User: The target is a winged helix-turn-helix domain-containing protein from Actinomycetes, and the binder is a nanobody.

Target: MYDDSSGRIVAGLRDWIAGAAPGARLPSSRELVTRYGASPVTVQKALRTLVAQGAVETRPGVGAFVRAVRVARPNDHGWQTAALGP

Starting nanobody: DVQLQESGGGSVQAGGSLTLSCTASGLVSRFNSRGWYRQAPGKERELIATIESSGSIFYKDSVQGRFIITRDNTGDNTKSTVTLQMNRLKPEDTAVYYCNTMIPNSPHLTWGQGTRVTVSS

Predicted starting complex, target first:
């Protein structure tokens, strides 16, 4: 029933993320389906795992991105573009 | 940019062997993952094998035990060659074989041009 391809995708994407800059755009879900030979459901499960682990953030209708190193607290006004520091 | 070049395709009798090569050139090719895919006429492109940057390997069930993916790390530069040794070939393995990679900081798969494999009965 369950597809252990999700774990393979998580591992592969964590490897990709380790070499990528914060804020970098991940490959689309469709490209990940192709890359890993997995179902869309399995890819989505892997992305949700990465979000839960704090490695990825998603923006509906835009895509998935490598999470920034640090996120400002709500009581701070938005900072300049890359003000989310090291 | 990273560029991929497949080679080694050709015609062979059933039961024979072929070795395909996928050479990546450009930035940081040694650490990138590689996937081998094939597309038979009228069929969708299917994943058959991958090797990850970590060295982890995956094979589709239909090729496991017959195909061997390896990465050649004998060079000390950013050039990397991944090979697919295809043994005990069957007519059903007839397809165009494609290599791809997934590069850090690039949201798109990078594909080669493909190399044709024909297996005669």
């Amino acid at each position: 029933m369950y597809d252990d391809s999700s774990g393979r995708i998580v591992a592969g994407l964590r490897d990709w993320i380790a070499g990528a800059a914060p804020g970098a755009r991940l490959p689309s879900s469709r490209e990940l389906v192709t890359r890993y030979g997995a179902s869309p459901v399995t890819v989505q499960k892997a992305l949700r795992t990465l979000v839960a682990q704090g490695a990825v953030e998603t923006r509906p209708g835009v895509g998935a991105f490598v999470r920034a190193v640090r996120v400002a607290r709500p009581n701070d006004h938005g900072w300049q573009t890359a003000a989310l520091g090291p | 940019d990273v560029q991929l070049q497949e080679s080694g395709g050709g015609s062979v009798q059933a039961g024979g062997s072929l070795t395909l090569s996928c050479t990546a050139s450009g930035l940081v090719s040694r650490f990138n993952s590689r996937g081998w895919y094939r597309q038979a006429p009228g069929k969708e492109r299917e994943l058959i094998a991958t090797i990850e940057s970590s060295g982890s390997i995956f094979y589709k069930d239909s090729v496991q035990g017959r195909f061997i993916i390896t990465r050649d790390n004998t060079g000390d530069n950013t050039k990397s060659t991944v090979t697919l040794q295809m043994n005990r070939l069957k007519p059903e393995d007839t397809a165009v074989y494609y290599c791809n990679t997934m590069i850090p900081n690039s949201p798109h798969l990078t594909w080669g041009q493909g190399t044709r494999v024909t297996v005669s009965s």

What is the site like?

Expert: It spans helices and adjoining loops. Numbering each chain sequentially, without an antibody scheme, the binder's CDR3 loop lies across target W16, G19, A20, R25, P27 and E31. Its other loops and framework reach target R8, D15 and T34 through G37. Every effect on binding here is judged from computed structures, and neither the structures nor the effects are measured. Each design modifies the best so far, called the parent.

User: What happens with S to M at position 106 and H to R at position 108?

Expert: Binder S106 grazes target W16 and P27, and H108 grazes target E31. The pair is predicted to diminish binding sharply. No reliable pose emerges, though the longer side chains may crowd the loop.

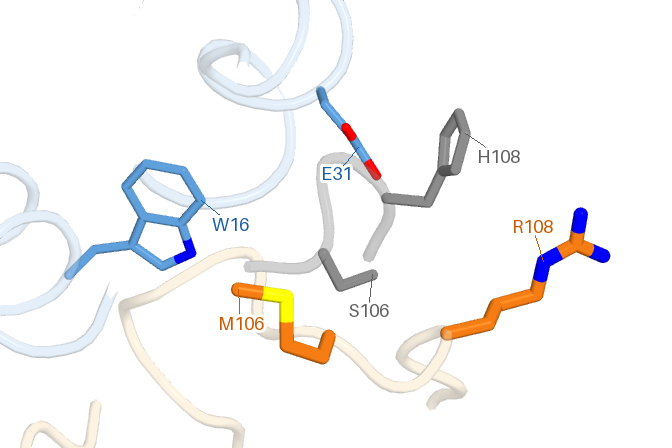
The swaps at 106 and 108, with old side chains gray, new ones orange, and target W16 and E31 blue. Here and below, any dashes link polar atoms that lie close in one sampled model; the discussion ignores those that don't recur across predictions.

User: What about P to M at position 107?

Expert: Binder P107 rests against target R25. This swap is predicted to diminish binding greatly, leaving the pose uncertain. Proline restricts the backbone, so it may hold CDR3 in shape.

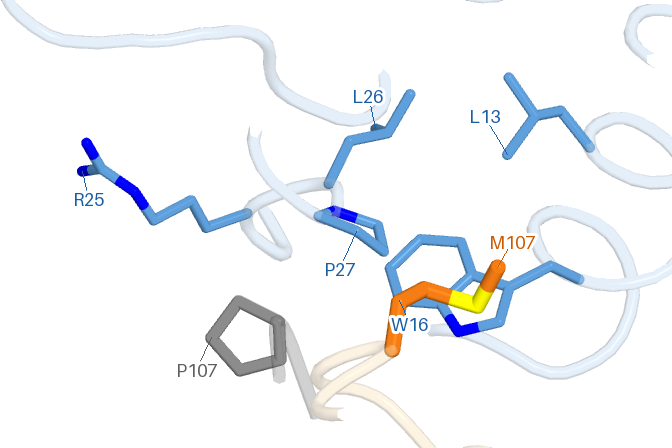
P to M at position 107, overlaid on the parent's pose near target R25 and P27.

User: And I to L at position 103 with L to F at position 109?

Expert: Their backbones hydrogen-bond to target W16 and E31 respectively, and L109 also nestles against target E31, T34 and R35. The swaps are predicted to diminish binding severely. There is no dependable pose, but both keep hydrophobic character, so shape probably matters.

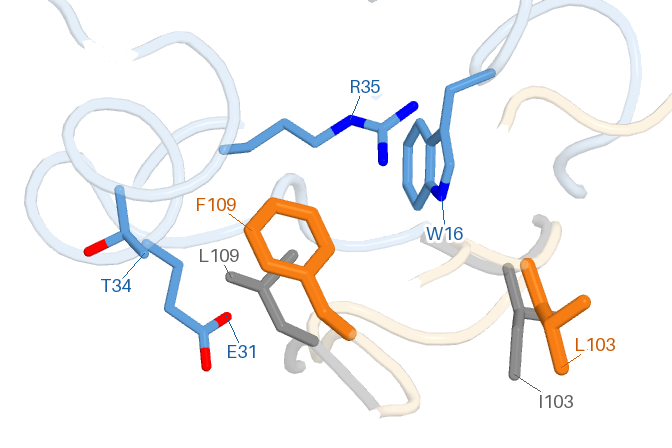
The swaps at 103 and 109, with target W16, E31, T34 and R35.

User: How does P to M at position 107 fare with L to I at position 109?

Expert: The proline meets target R25, and the leucine target E31, T34 and R35. This design is predicted to diminish binding greatly, with no clear placement. The methionine does that alone, so isoleucine's effect is unknown.

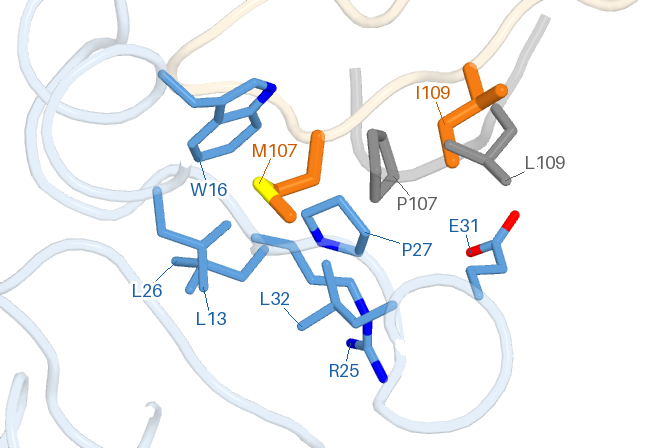
The swaps at 107 and 109, overlaid on the parent's pose near target R25, P27 and E31.

User: What of F to Y at position 58 and N to G at position 105?

Expert: Binder F58 lies against target R8, while N105 contacts target A20 and hydrogen-bonds to the backbone of target A21. Together the swaps are predicted to boost binding, making this the parent.

Y58 keeps the contact with target R8, and G105 only skims the surface. Binder P104 now presses on target W16, and binder S106 makes a backbone hydrogen bond to it, although binder Y37 loses its bond to the target T34 backbone. Glycine may let the loop turn more snugly, but this design cannot separate the swaps.

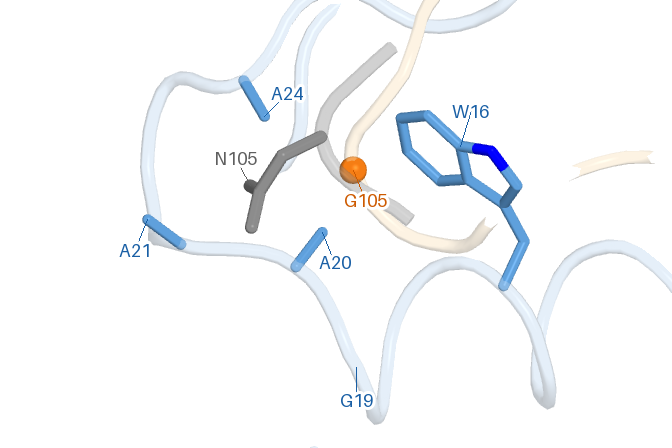
N to G at position 105, with target W16, G19, A20, A21 and A24.

User: What does G to Y at position 105 do?

Expert: The glycine brushes target W16, G19, A20 and A24. Tyrosine is predicted to diminish binding steeply. The pose is unresolved; this turn may need glycine's small size or unusual backbone angles.

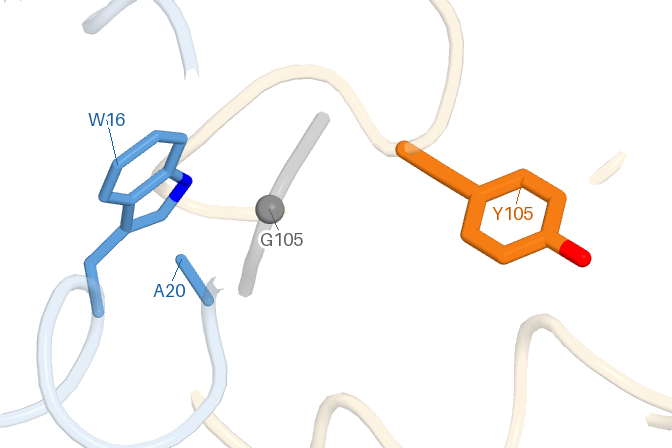
G to Y at position 105, overlaid on the parent's pose near target W16 and A20.

User: And S to Y at position 53, P to V at position 104 and L to F at position 109?

Expert: Binder S53 grazes target D15, P104 sits on target W16 and G19, and L109 meets target E31, T34 and R35. The trio is predicted to diminish binding greatly.

Y53 still only grazes target D15, V104 loses target W16, and F109 loses target T34 and the backbone bond to E31. Binder N100 gains a hydrogen bond to target R35, but binder M102 leaves target Y36. The lost packing probably outweighs that gain.

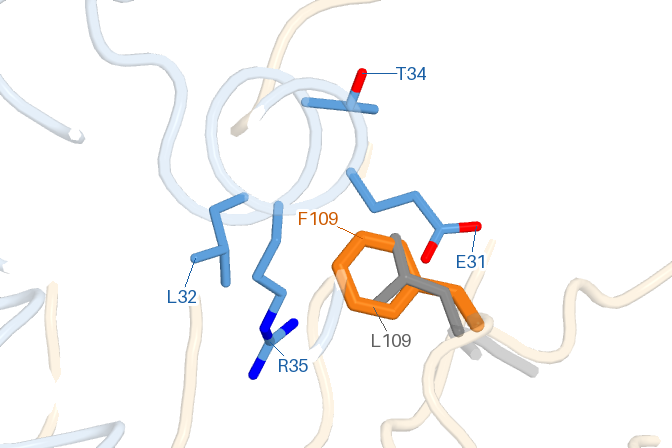
L to F at position 109, with target E31, L32, T34 and R35.

User: How about S to D at position 33 and G to N at position 105?

Expert: Binder S33 hydrogen-bonds to target R35, and G105 skims the patch around target A20. These swaps are predicted to diminish binding sharply, and no trustworthy pose results. Aspartate might seem suited to arginine, but binder E52 already pairs with target R35 and could repel another acid. Losing glycine may also contribute.

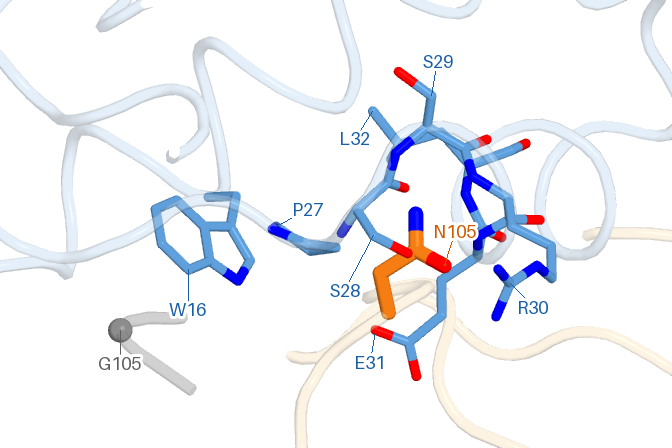
G to N at position 105, overlaid on the parent's pose, with target W16 and P27 through L32.

User: What comes of S to R at position 29, F to Y at position 31 and S to P at position 33?

Expert: Of these CDR1 residues, only S33 has a steady contact, its hydrogen bond to target R35. The combination is predicted to boost binding and becomes the parent. Binder R29 and Y31 make no lasting contact, and P33 merely brushes target R35. The contacts don't explain the gain, though proline might steady the backbone.

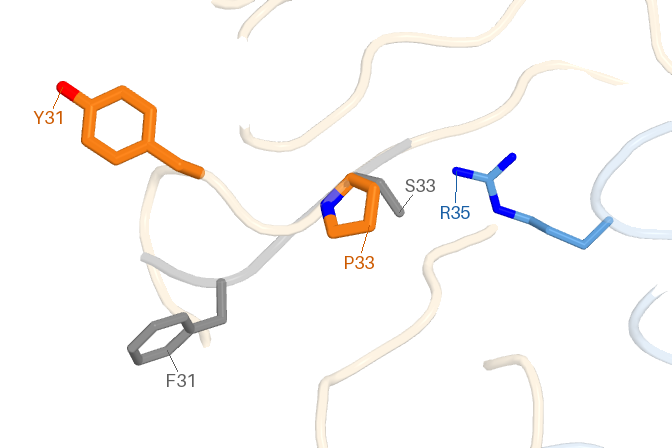
The swaps at 31 and 33 near target R35, with the old binder overlaid on the new pose.

User: And Y to W at position 58, P to R at position 104 and G to R at position 105?

Expert: Binder Y58 leans on target R8, P104 on target W16 and G19, and G105 lightly on the patch around target A20. This set is predicted to diminish binding severely. With no firm pose, one guess is that adjacent arginines are too bulky and charged for that largely nonpolar patch.

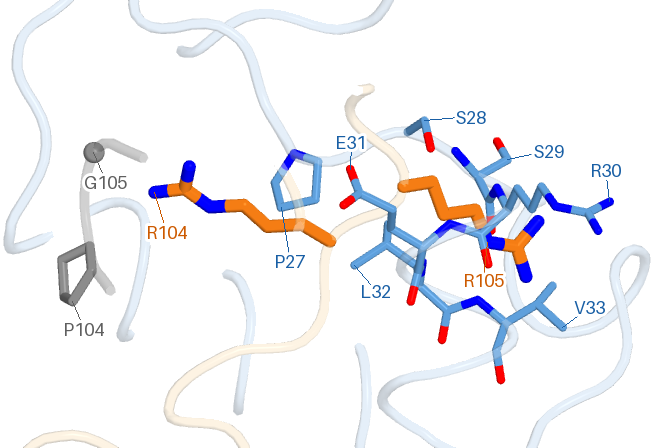
The swaps at 104 and 105, overlaid on the parent's pose, with target P27 through V33.

User: What about S to T at position 56?

Expert: Binder S56 has no consistent target contact. The swap is predicted to leave binding about unchanged, so the parent stays. Threonine makes none either, so its extra methyl probably lies outside the interface.

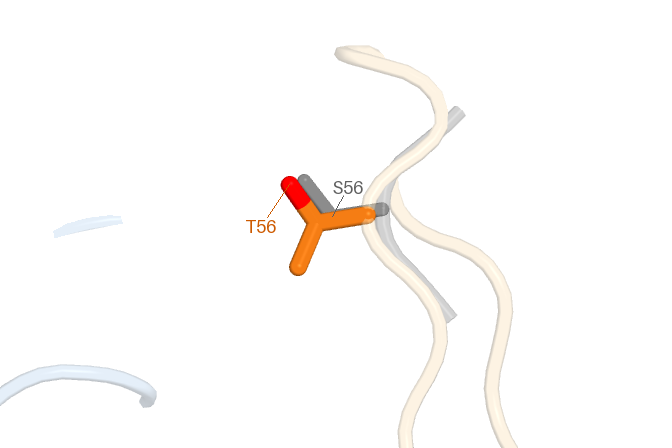
S to T at position 56, with no target residue near enough to draw.

User: How do P to K at position 33, P to M at position 104 and P to F at position 107 fare?

Expert: Binder P33 brushes target R35, P104 meets target W16 and G19, and P107 meets target R25. Replacing them is predicted to diminish binding greatly, without a credible pose. CDR3 may lose rigidity, and lysine may repel target R35.

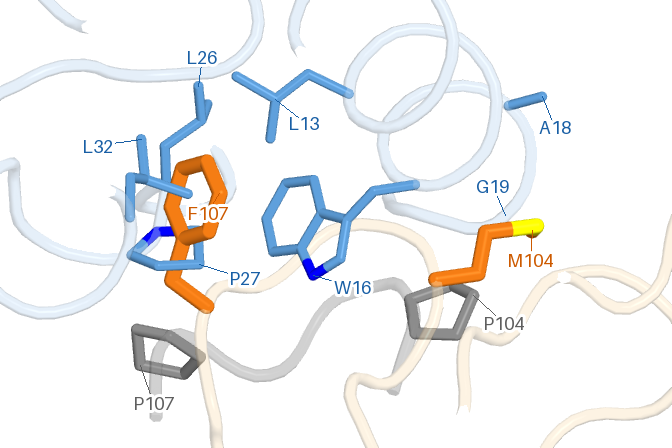
The swaps at 104 and 107, overlaid on the parent's pose near target W16, G19 and P27.

User: And G to N at position 105 with P to V at position 107?

Expert: The glycine skims target A20 and its surroundings, and the proline rests on target R25. The pair is predicted to diminish binding steeply. Placement is uncertain, but both swaps alter backbone preferences and could distort the turn.

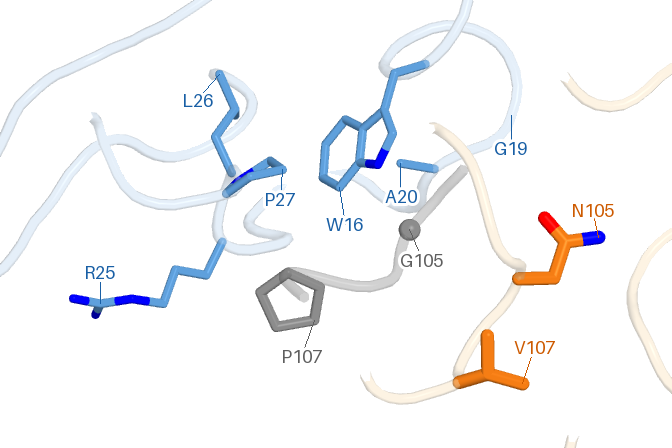
The swaps at 105 and 107, overlaid on the parent's pose near target W16, A20 and R25.

User: What does Y to F at position 58 do?

Expert: Binder Y58 lies against target R8. Binding is predicted to hold roughly steady, and the parent keeps tyrosine. Phenylalanine makes the same contact, so the hydroxyl seems dispensable. That points to G105 as the likelier source of the earlier paired gain.

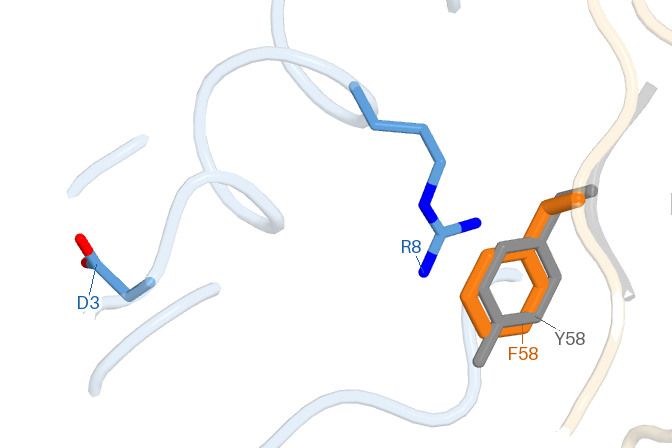
Y to F at position 58, with target D3 and R8.

User: And P to G at position 107?

Expert: Binder P107 sits against target R25. Glycine is predicted to diminish binding, plainly but less than methionine. It only brushes target R25 through S28 and E31, while binder R34 gains a backbone hydrogen bond to target R35. Since both smaller and larger residues fall short, proline's compact, rigid ring probably matters.

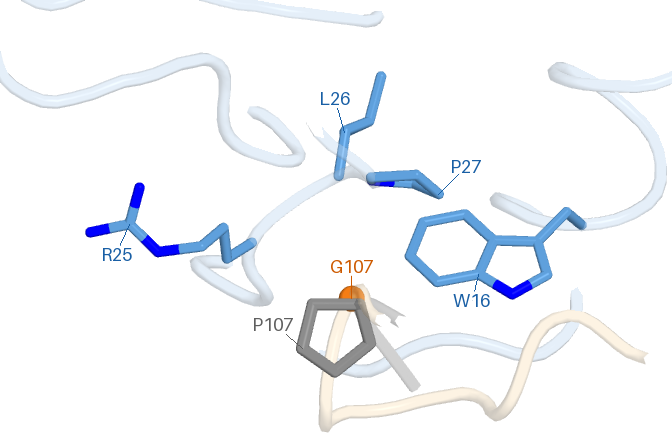
P to G at position 107, with target W16, R25, L26 and P27.

User: What of T to S at position 50, M to N at position 102 and P to G at position 104?

Expert: Binder T50 grazes target R8 and R35, M102 nestles among target W16, P27, R35 and Y36, and P104 covers target W16 and G19. The design is predicted to diminish binding severely and has no settled pose. Short, polar asparagine probably replaces methionine's packing poorly, though no swap is isolated.

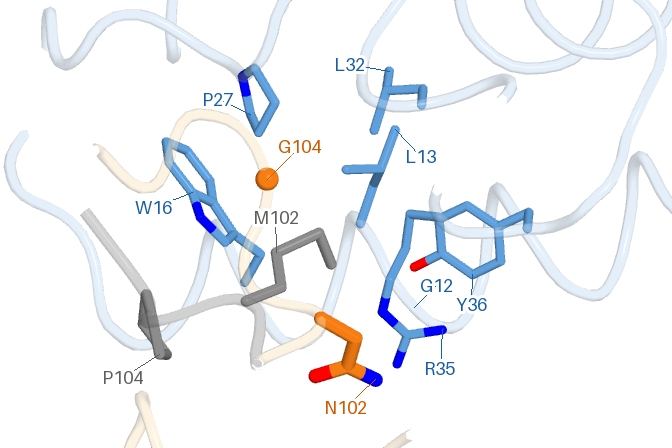
The swaps at 102 and 104, overlaid on the parent's pose near target W16, P27, R35 and Y36.

User: How about V to R at position 28?

Expert: Binder V28 makes no lasting target contact. Arginine is predicted to boost binding, and this design becomes the parent. R28 has no steady contact either, but neighbouring binder R29 gains a salt bridge to target D15. The effect seems indirect, perhaps through a shift in CDR1.

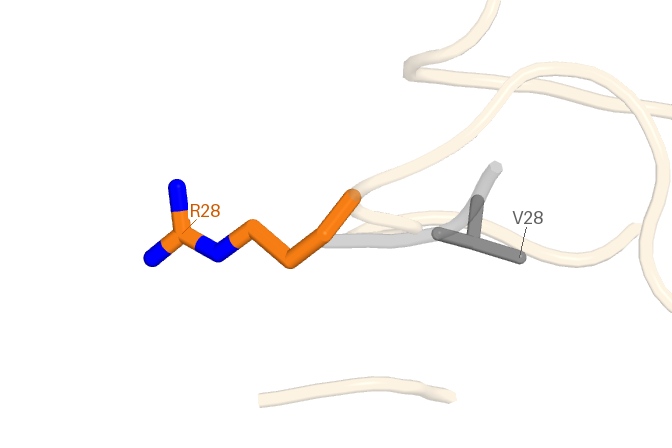
V to R at position 28, with the old binder overlaid on the new pose and no target residue near enough to draw.

User: And P to E at position 33 with P to A at position 104?

Expert: Binder P33 lightly touches target D15 and R35, and P104 rests on target W16 and G19. These swaps are predicted to diminish binding greatly. No reliable pose shows why, but glutamate could repel target D15, and alanine could loosen the turn.

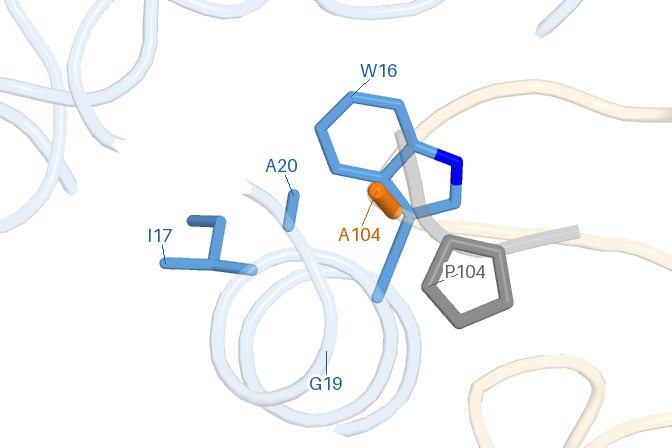
P to A at position 104, overlaid on the parent's pose near target W16 and G19.

User: What happens with G to L at position 105?

Expert: The glycine skims target W16, A20 and A24. Leucine is predicted to diminish binding sharply, leaving the pose in doubt. As with tyrosine, the turn seems to accommodate a bulky side chain poorly.

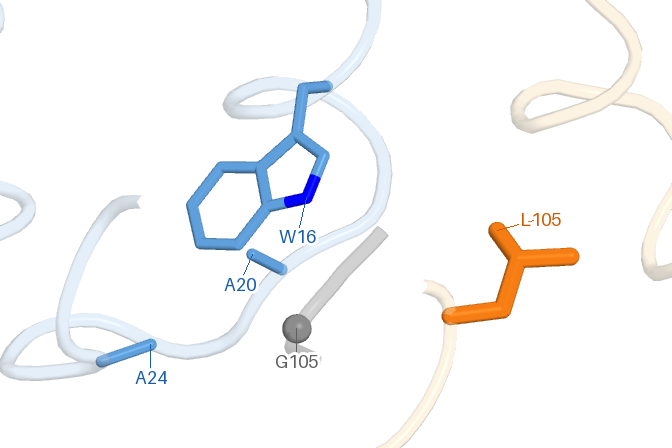
G to L at position 105, overlaid on the parent's pose near target W16, A20 and A24.

User: Which design is best overall?

Expert: It is the parent that gains R28: DVQLQESGGGSVQAGGSLTLSCTASGLRRRYNPRGWYRQAPGKERELIATIESSGSIYYKDSVQGRFIITRDNTGDNTKSTVTLQMNRLKPEDTAVYYCNTMIPGSPHLTWGQGTRVTVSS

It carries R28, R29, Y31, P33, Y58 and G105. Together these swaps are predicted to boost binding greatly over the start, with moderate confidence in the modelled interface.

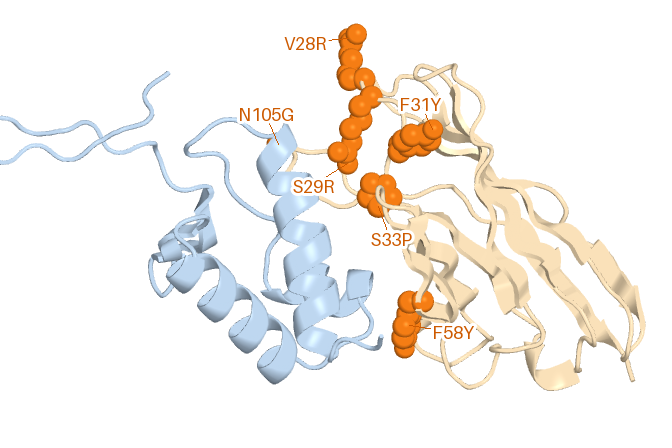
The final complex, with the target pale blue, the binder pale orange and side chains that differ from the start as orange spheres.

User: What does this target want from a binder?

Expert: The predictions favor a precisely shaped CDR3, with glycine at 105 and proline at 107, both supported by single swaps. They also favor hydrophobic M102 against target W16 and Y36, compact P104 over target W16 and G19, and L109 against target E31 and R35, though that evidence comes from combined swaps. Backbone hydrogen bonds tie binder I103 and S106 to target W16, and binder L109 to target E31.

Around that loop, the favored model pairs binder E52 with target R35, and binder R29 and S53 with target D15, apparently helped by binder R28. Either tyrosine or phenylalanine at 58 suits target R8, while framework Y37, L47 and W111 cover target T34 through G37.

The predictions argue against bulk at 105 and against replacing P107. Less directly, they disfavor a charge at 33, a polar residue at 102, and changes to P104 or L109.